A tyrosine stands on the helical face of the enterocin A immunity protein from Streptococcus parauberis, near a phenylalanine, a leucine and a scattering of polar side chains. That face is the target for an 89-residue minibinder, which meets it with two helices. All structures and binding outcomes here come from computer prediction, not measurement.

Target sequence: MEKARQDIYKQITLAFNNPDTRNNSQLSSYLLAASNELIKNKNPILVAQQLNYQVDHYLALNDLQLPDSFVALKKLLSRFSD

Starting binder: NEEEEEGGMTRRERIIRILERIIELNEIKIDSLEAIIVAKEEIEEIEEELEEEEEEEEELEEKLEFLKMALITAKSALHVIGMELKKLQ

The two are predicted to dock like this:
């Protein structure tokens, strides 16, 4: 549990530091909301599932384009869905 | 993106989306400030617990490290949100 939380937060931080993400306010908002839940000690697997859903929603609205910084994050989120 | 005589309606929809985004960003900002308060309180509690006890608890130290990293990131994210709010003016 604590390792999963740290791994998810690390990837959120990496994605957030990428300029492609910071120029995308919708994705930045999803990352920040997930970060807030992790800080509030919410279940990191549930946080990952929600963030994954939000990213999928973004993809549906934006021609399936995802910044490179989110590729690693989304791969990690899929691991925790199992 | 096509310009029509109904550009006012398209522009009106754009304004509404901007206002909704401003509201959303402010809600996230408030939530982040609450998370920062929670993290600071938990950091203080863990540091006091580690200082007073002889027990070496790896889980507490890992949680402490996580909270410290999360606090730094949350503060950076708040700055980004502030900049985005300025752009929406």
């Amino acid at each position: 549990m604590e390792k999963a939380r740290q791994d998810i937060y690390k990837q959120i931080t990496l994605a957030f530091n990428n300029p492609d993400t910071r120029n995308n306010s919708q994705l930045s908002s999803y990352l920040l909301a997930a970060s807030n839940e992790l800080i509030k000690n919410k279940n990191p697997i549930l946080v990952a599932q929600q963030l994954n859903y939000q990213v999928d929603h973004y993809l549906a609205l934006n021609d399936l384009q995802l910044p490179d910084s989110f590729v690693a994050l989304k791969k990690l989120l899929s691991r925790f869905s199992d | 993106n096509e310009e029509e005589e109904e550009g006012g309606m398209t522009r009106r929809e754009r304004i509404i989306r901007i206002l909704e985004r401003i509201i959303e960003l402010n809600e996230i900002k408030i939530d982040s400030l609450e998370a920062i308060i929670v993290a600071k309180e938990e950091i203080e509690e863990i540091e006091e617990e580690l200082e007073e006890e002889e027990e070496e608890e790896e889980e507490l130290e890992e949680k402490l490290e996580f909270l410290k990293m999360a606090l730094i990131t949350a503060k950076s994210a708040l700055h980004v949100i502030g900049m985005e709010l300025k752009k929406l003016q």

Each variant is compared with the parent, the best design so far, and its replacements are dropped unless it becomes the new parent. Target residues are always marked as such; all others belong to the binder.

## Variant 1

A35, on the first helix, lies against target N36 and I39. What does the bulkier A35→I do?

Prediction: Predicted binding is essentially unchanged, and the parent stays. Isoleucine meets the same neighbours, while contacts around target Y9 shift. The extra carbons seem to fit without adding much.

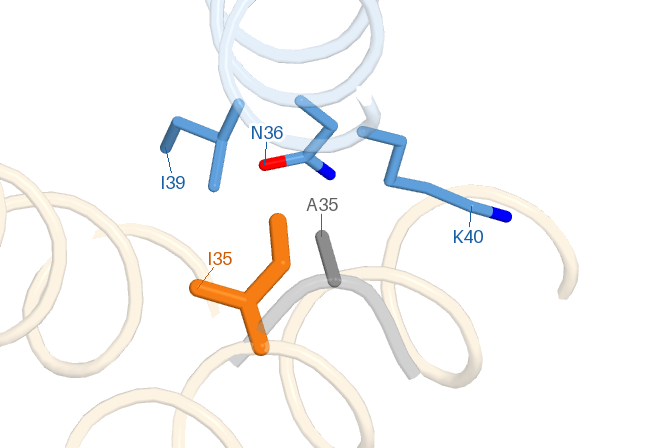
A35→I beside target N36, I39 and K40, with the old side chain gray, the new one orange and target residues blue. Here and below, any dashes link polar atoms that lie close in one sampled model; the text follows the consensus of the predictions, so the two can differ.

## Variant 2

S32, also on the first helix, hydrogen-bonds to target N36. How does S32→W fare?

Prediction: It is predicted to diminish binding, and no reliable bound arrangement emerges. Tryptophan removes the hydroxyl and probably crowds a spot suited to a small residue.

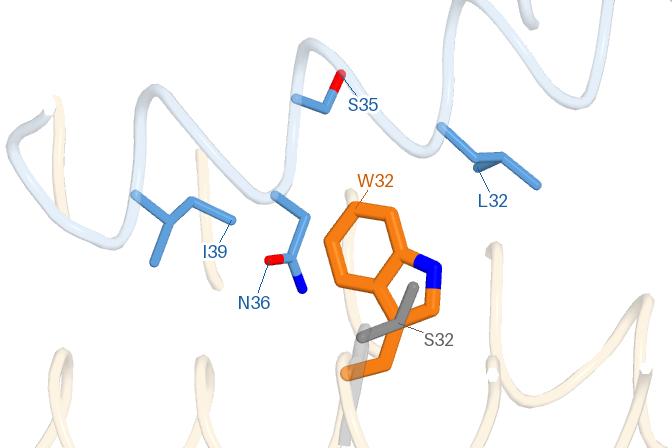
S32→W near target L32, S35, N36 and I39.

## Variant 3

On the second helix, F66 rests on target R5, Q6 and Y9. A70 touches target Y9 and I39, and its backbone hydrogen-bonds to that tyrosine. What follows from F66→A with A70→S?

Prediction: Predicted binding is sharply reduced, and the binder's placement becomes uncertain. Losing the ring or adding polarity could each spoil the packing around target Y9.

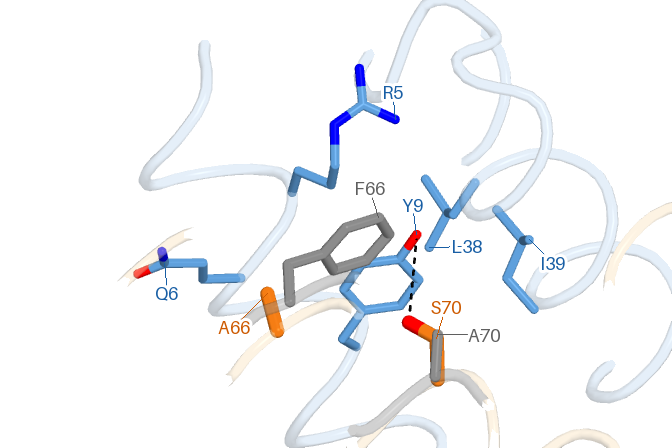
F66→A and A70→S near target R5, Q6, Y9 and I39.

## Variant 4

Suppose F66→E alone puts an acid where the ring meets target R5, Q6 and Y9. What happens?

Prediction: The predicted effect is negative, with no dependable model of the complex. Glutamate could in principle pair with target R5, but the result suggests that nonpolar packing matters more here.

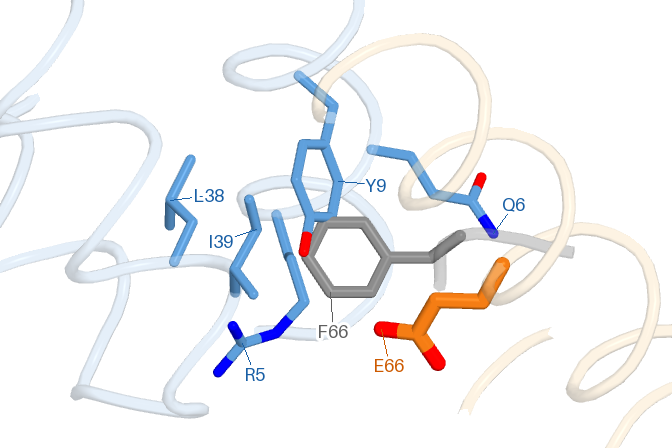
F66→E near target R5, Q6 and Y9.

## Variant 5

V80, late in the second helix, touches target F16. What comes of V80→F?

Prediction: This replacement is predicted to boost binding, and the variant becomes the parent. The ring lies against target S25, S28 and L32, probably covering surface that valine cannot reach. Elsewhere, R21 gains a hydrogen bond to target Q26 and T73 one to target Y9, while I81 leaves target L32.

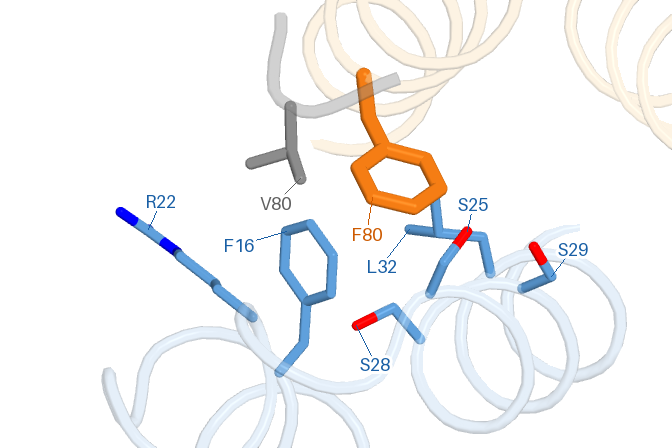
V80→F among target F16, S25, S28 and L32.

## Variant 6

F66 now rests on target R5 and Y9, and F80 on target S25, S28 and L32. What is the effect of F66→R with F80→L?

Prediction: Predicted binding is greatly reduced, leaving the docking in doubt. Arginine may be repelled by target R5, and leucine offers less surface than a ring, but their shares cannot be separated.

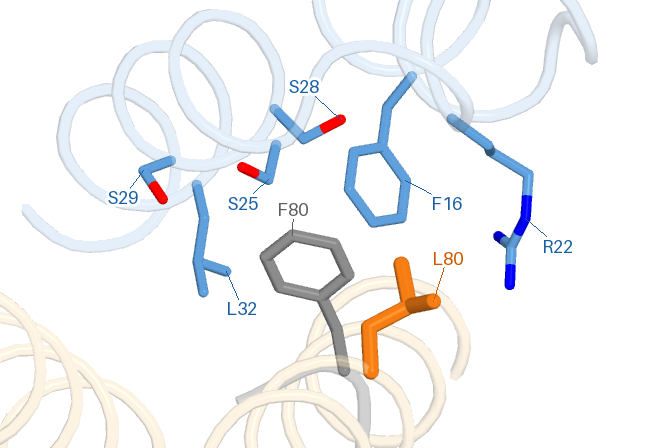
F80→L near target F16, S25, S28 and L32.

## Variant 7

On the second helix, K63 has no lasting partner and T73 hydrogen-bonds to target Y9. How does K63→F with T73→I compare?

Prediction: The pair is predicted to diminish binding. F63 only grazes target E2 and Q6, while I73 settles against target Y9, T13 and F16. The hydrogen bond from E42 to target N41 disappears. The new nonpolar contact is evidently not enough, though neither replacement can be singled out.

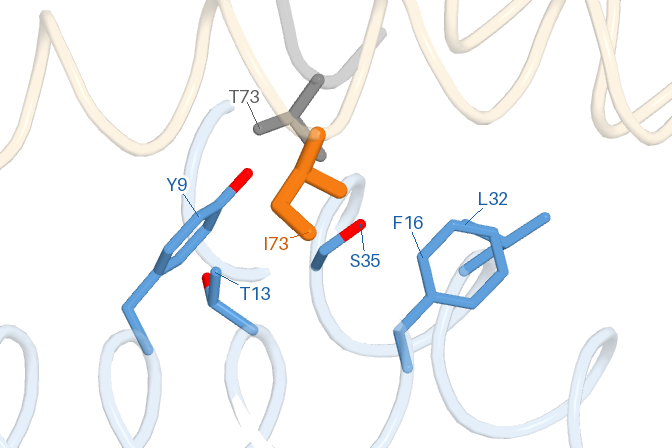
T73→I beside target Y9, T13 and F16.

## Variant 8

R21, on the first helix, hydrogen-bonds to target S25, Q26 and S29, including the backbone of the first. What does R21→H do?

Prediction: The predicted effect is strongly negative. Histidine just brushes target S25, and the bonds from E24 to target Q26 and E42 to target N41 also vanish. The short ring probably cannot span this polar cluster as arginine does.

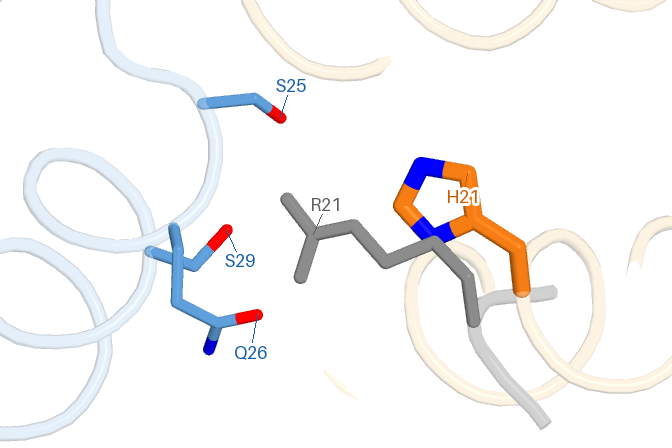
R21→H facing target S25, Q26 and S29.

## Variant 9

S32 bonds to target N36, and V38, farther along the first helix, skims target I39. What results from S32→I with V38→E?

Prediction: Predicted binding is much reduced, and no trustworthy arrangement is found. Isoleucine adds bulk and removes a hydroxyl, while glutamate brings charge near a nonpolar side chain. Either could be responsible.

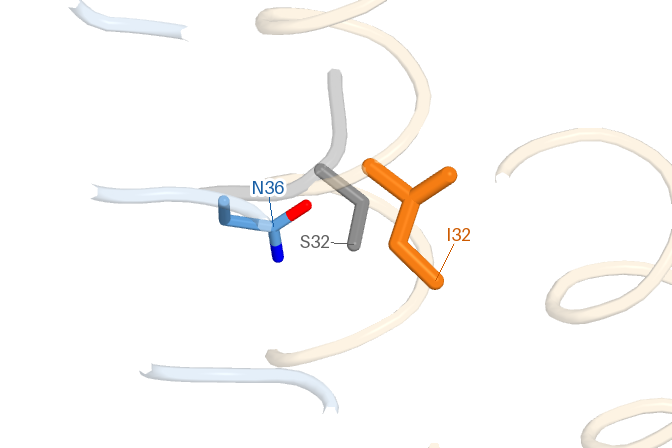
S32→I next to target N36.

## Variant 10

S32→V alters the serine bonded to target N36, and F80→V restores the original residue where the ring meets target S25, S28 and L32. How do they perform together?

Prediction: They are predicted to diminish binding severely, with the binder's position unresolved. Undoing the earlier gain presumably costs something. Yet the starting design docks with V80, which casts suspicion on losing the serine as well.

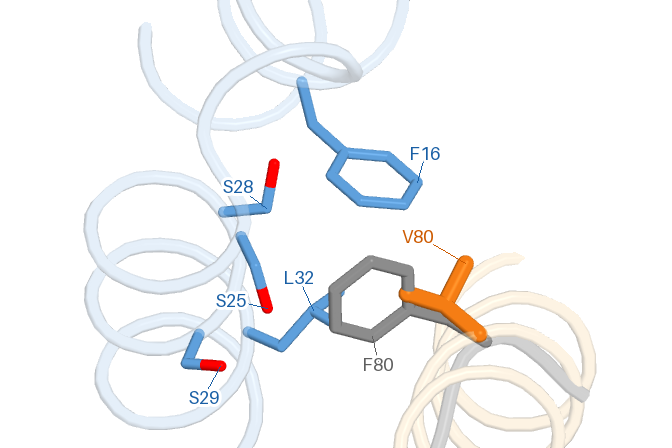
F80→V near target F16, S25, S28 and L32, with the variant laid onto the earlier design's pose.

## Variant 11

E42, on the first helix, hydrogen-bonds to target N41, and F66 contacts target R5 and Y9. What about E42→L with F66→M?

Prediction: Predicted binding is reduced. Methionine lies along target R5, Q6 and Y9, but L42 hardly reaches target I39. L67 and I81 gain packing, while T73 loses its bond to target Y9. The lost polar contacts may outweigh these gains, or methionine may fit less well than a ring.

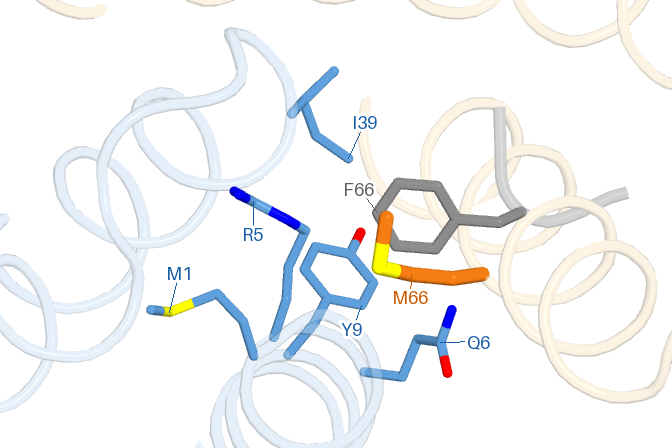
F66→M against target R5, Q6 and Y9.

## Variant 12

R21 bonds to target S25, Q26 and S29, while E34, on the same helix, forms a salt bridge with target K40. What do R21→F and E34→D bring?

Prediction: Their predicted effect is negative. Aspartate keeps the salt bridge, and phenylalanine leans on target S25 and Q26, but E42 loses its bond to target N41. Giving up arginine's hydrogen bonds is the likeliest cost, with the ring's packing perhaps offering partial compensation.

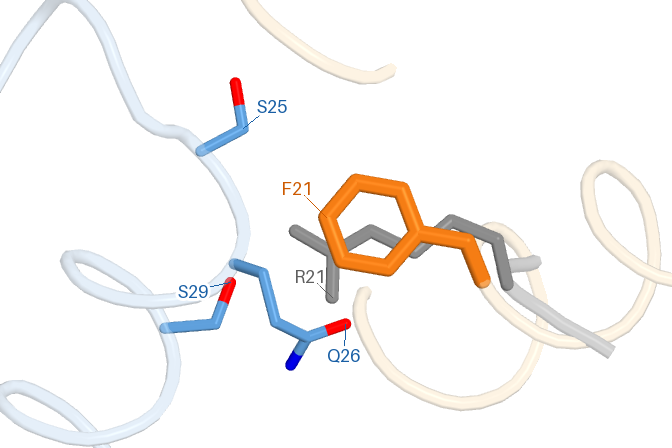
R21→F facing target S25, Q26 and S29.

## Variant 13

K63 holds no steady contact with the target. What happens with K63→W?

Prediction: Tryptophan is predicted to diminish binding. It lies against target R5, while the bond between E42 and target N41 is lost. These contacts do not clearly explain the result.

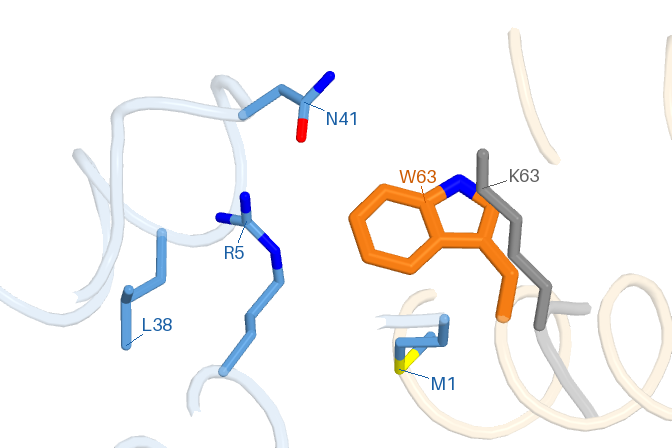
K63→W near target M1, R5 and N41.

## Variant 14

I28, on the first helix, presses against target S29. What is the consequence of I28→V, one carbon smaller?

Prediction: Predicted binding is reduced. Valine makes only glancing contact with target L32 and N36, suggesting that isoleucine's extra length fills the space between the helices.

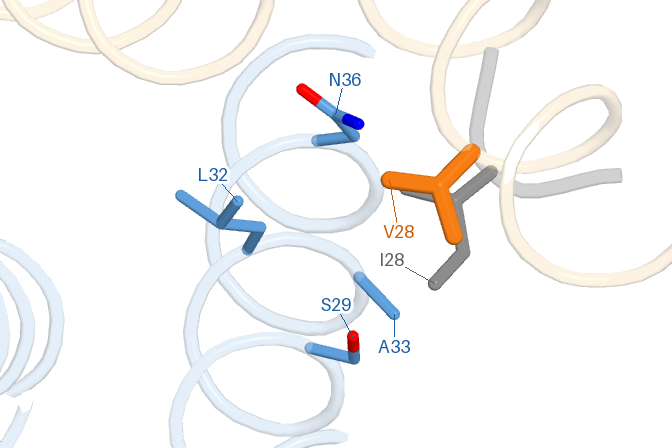
I28→V near target S29, L32 and N36.

## Variant 15

R21→K keeps the positive charge of the residue bonded to target S25, Q26 and S29. How does it compare?

Prediction: The predicted effect is heavily negative. Lysine finds no stable partner. Charge alone thus seems insufficient: arginine's flat guanidinium group can donate hydrogen bonds across a wider span than a single amine.

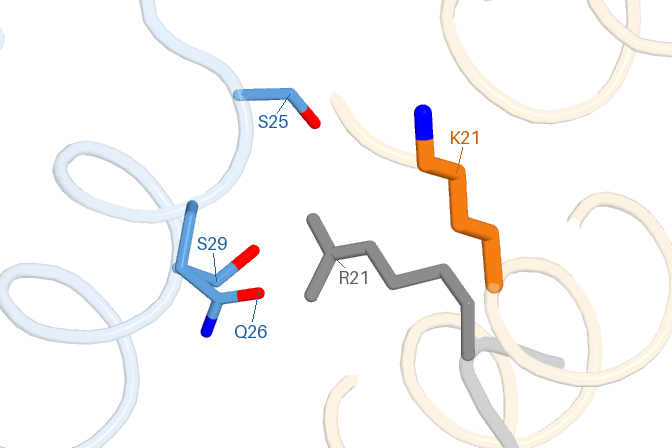
R21→K facing target S25, Q26 and S29.

## Variant 16

D31 and E34, a helical turn apart, both form salt bridges with target K40, and D31 also touches target N36. What follows from D31→N with E34→R?

Prediction: Predicted binding is drastically reduced, and the complex cannot be modelled with confidence. Neutralizing one acid and reversing the other probably turns attraction to target K40 into repulsion.

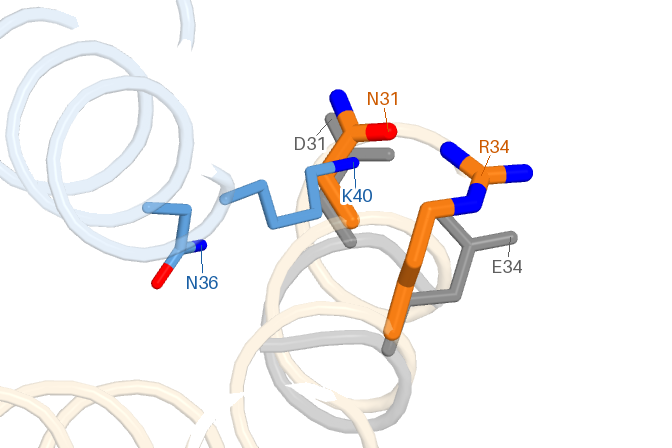
D31→N and E34→R near target N36 and K40, with the variant laid onto the earlier design's pose.

## Variant 17

R21→Q changes the partner of target S25, Q26 and S29, and K63→I changes a residue with no regular partner. What is the combined result?

Prediction: The pair is predicted to diminish binding greatly. Q21 holds no lasting contact, and I63 merely skims target Q6. A35 also slips off target N36, and E42 off target N41. Given the histidine and lysine results, the missing arginine is the probable main cause.

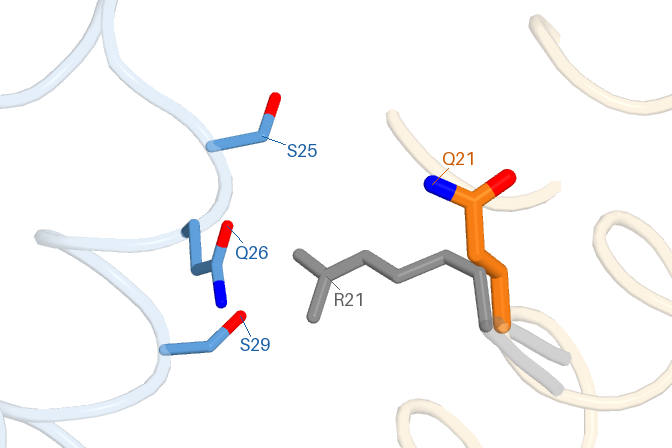
R21→Q facing target S25, Q26 and S29.

## Variant 18

V38 lightly touches target I39, and A77, on the second helix, rests on target L32. What comes of V38→I with A77→K?

Prediction: Predicted binding is greatly improved, and this variant becomes the parent. I38 lies against target K40. K77 hydrogen-bonds to target Y9 and T13 while packing against target F16 and L32. I28 and I81 also pick up target L32, and D31 bonds to target N36.

Lysine plausibly suits this mixed surface, its carbon chain covering nonpolar residues as its amine reaches hydroxyls. Neither replacement is tried alone, so the credit belongs to the pair.

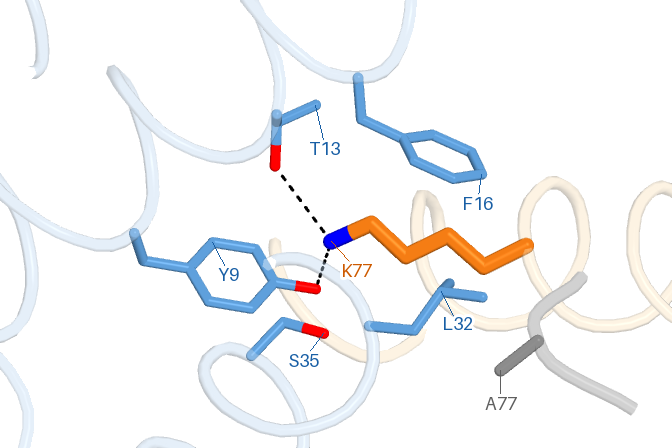
A77→K among target Y9, T13, F16, L32 and S35.

## Variant 19

The binder's A39, on the first helix, grazes target I39. T73 bonds to target Y9 and touches target T13. What do A39→L and T73→A do?

Prediction: Together they are predicted to boost binding, and both are kept. L39 and I38 now press on target I39, while A73 only brushes target Y9 and T13. K77 adds packing on target T13, and F66 trades target R5 for target K10; D31 and A35 each lose a contact with target N36. Leucine may fill a gap while alanine makes room for K77, but their separate effects are unknown.

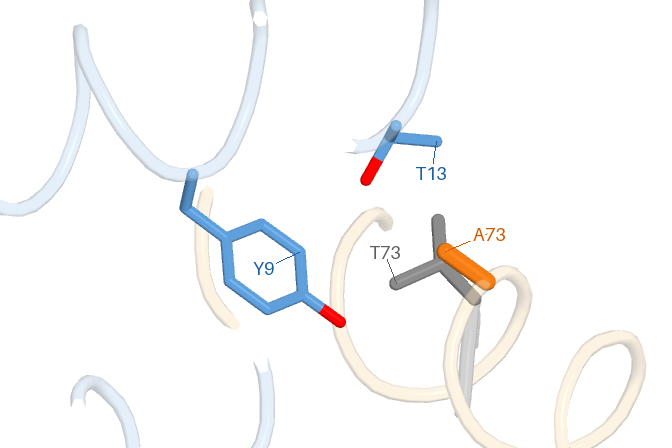
T73→A beside target Y9 and T13.

## What the target asks of a binder

Variant 19 is the best design overall. It carries V38→I, A39→L, T73→A, A77→K and V80→F, and its predicted binding is much improved over the start, with a confidently modelled interface.

Final binder: NEEEEEGGMTRRERIIRILERIIELNEIKIDSLEAIIILKEEIEEIEEELEEEEEEEEELEEKLEFLKMALIAAKSKLHFIGMELKKLQ

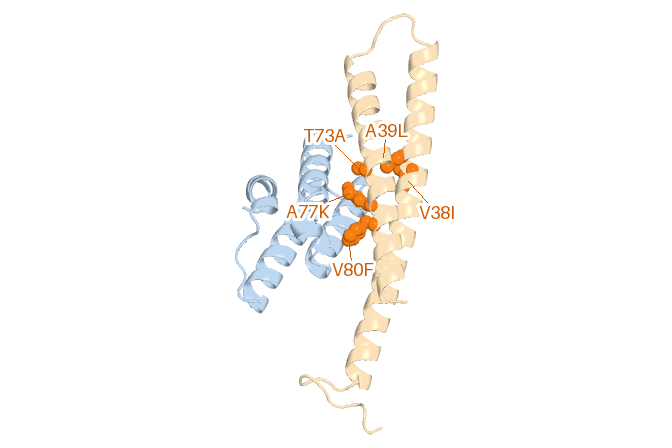
The whole final complex, with the target pale blue, the binder pale orange and side chains that differ from the start as orange spheres.

On the first helix, the predictions favor arginine at 21 for target S25 and S29, isoleucine at 28 for target S29 and L32, and a small serine at 32 for target N36. They favor acids at 31 and 34 facing target K40, and nonpolar side chains at 35, 38 and 39 around target I39.

On the second helix, they favor phenylalanine at 66 and alanine at 70 against target Y9, and phenylalanine at 80 over target F16 and L32. Between these, the best design pairs a small residue at 73 with lysine at 77, which bonds to target Y9, T13 and S35. The preferences at 38, 39, 70, 73 and 77 rest on paired replacements and are less certain.

The predictions argue against replacing R21, even with lysine, shortening I28, enlarging S32, or removing the negative charge opposite target K40. They also discourage a charged residue at 66 and a large hydrophobic one at 63, where added contact brings no predicted benefit.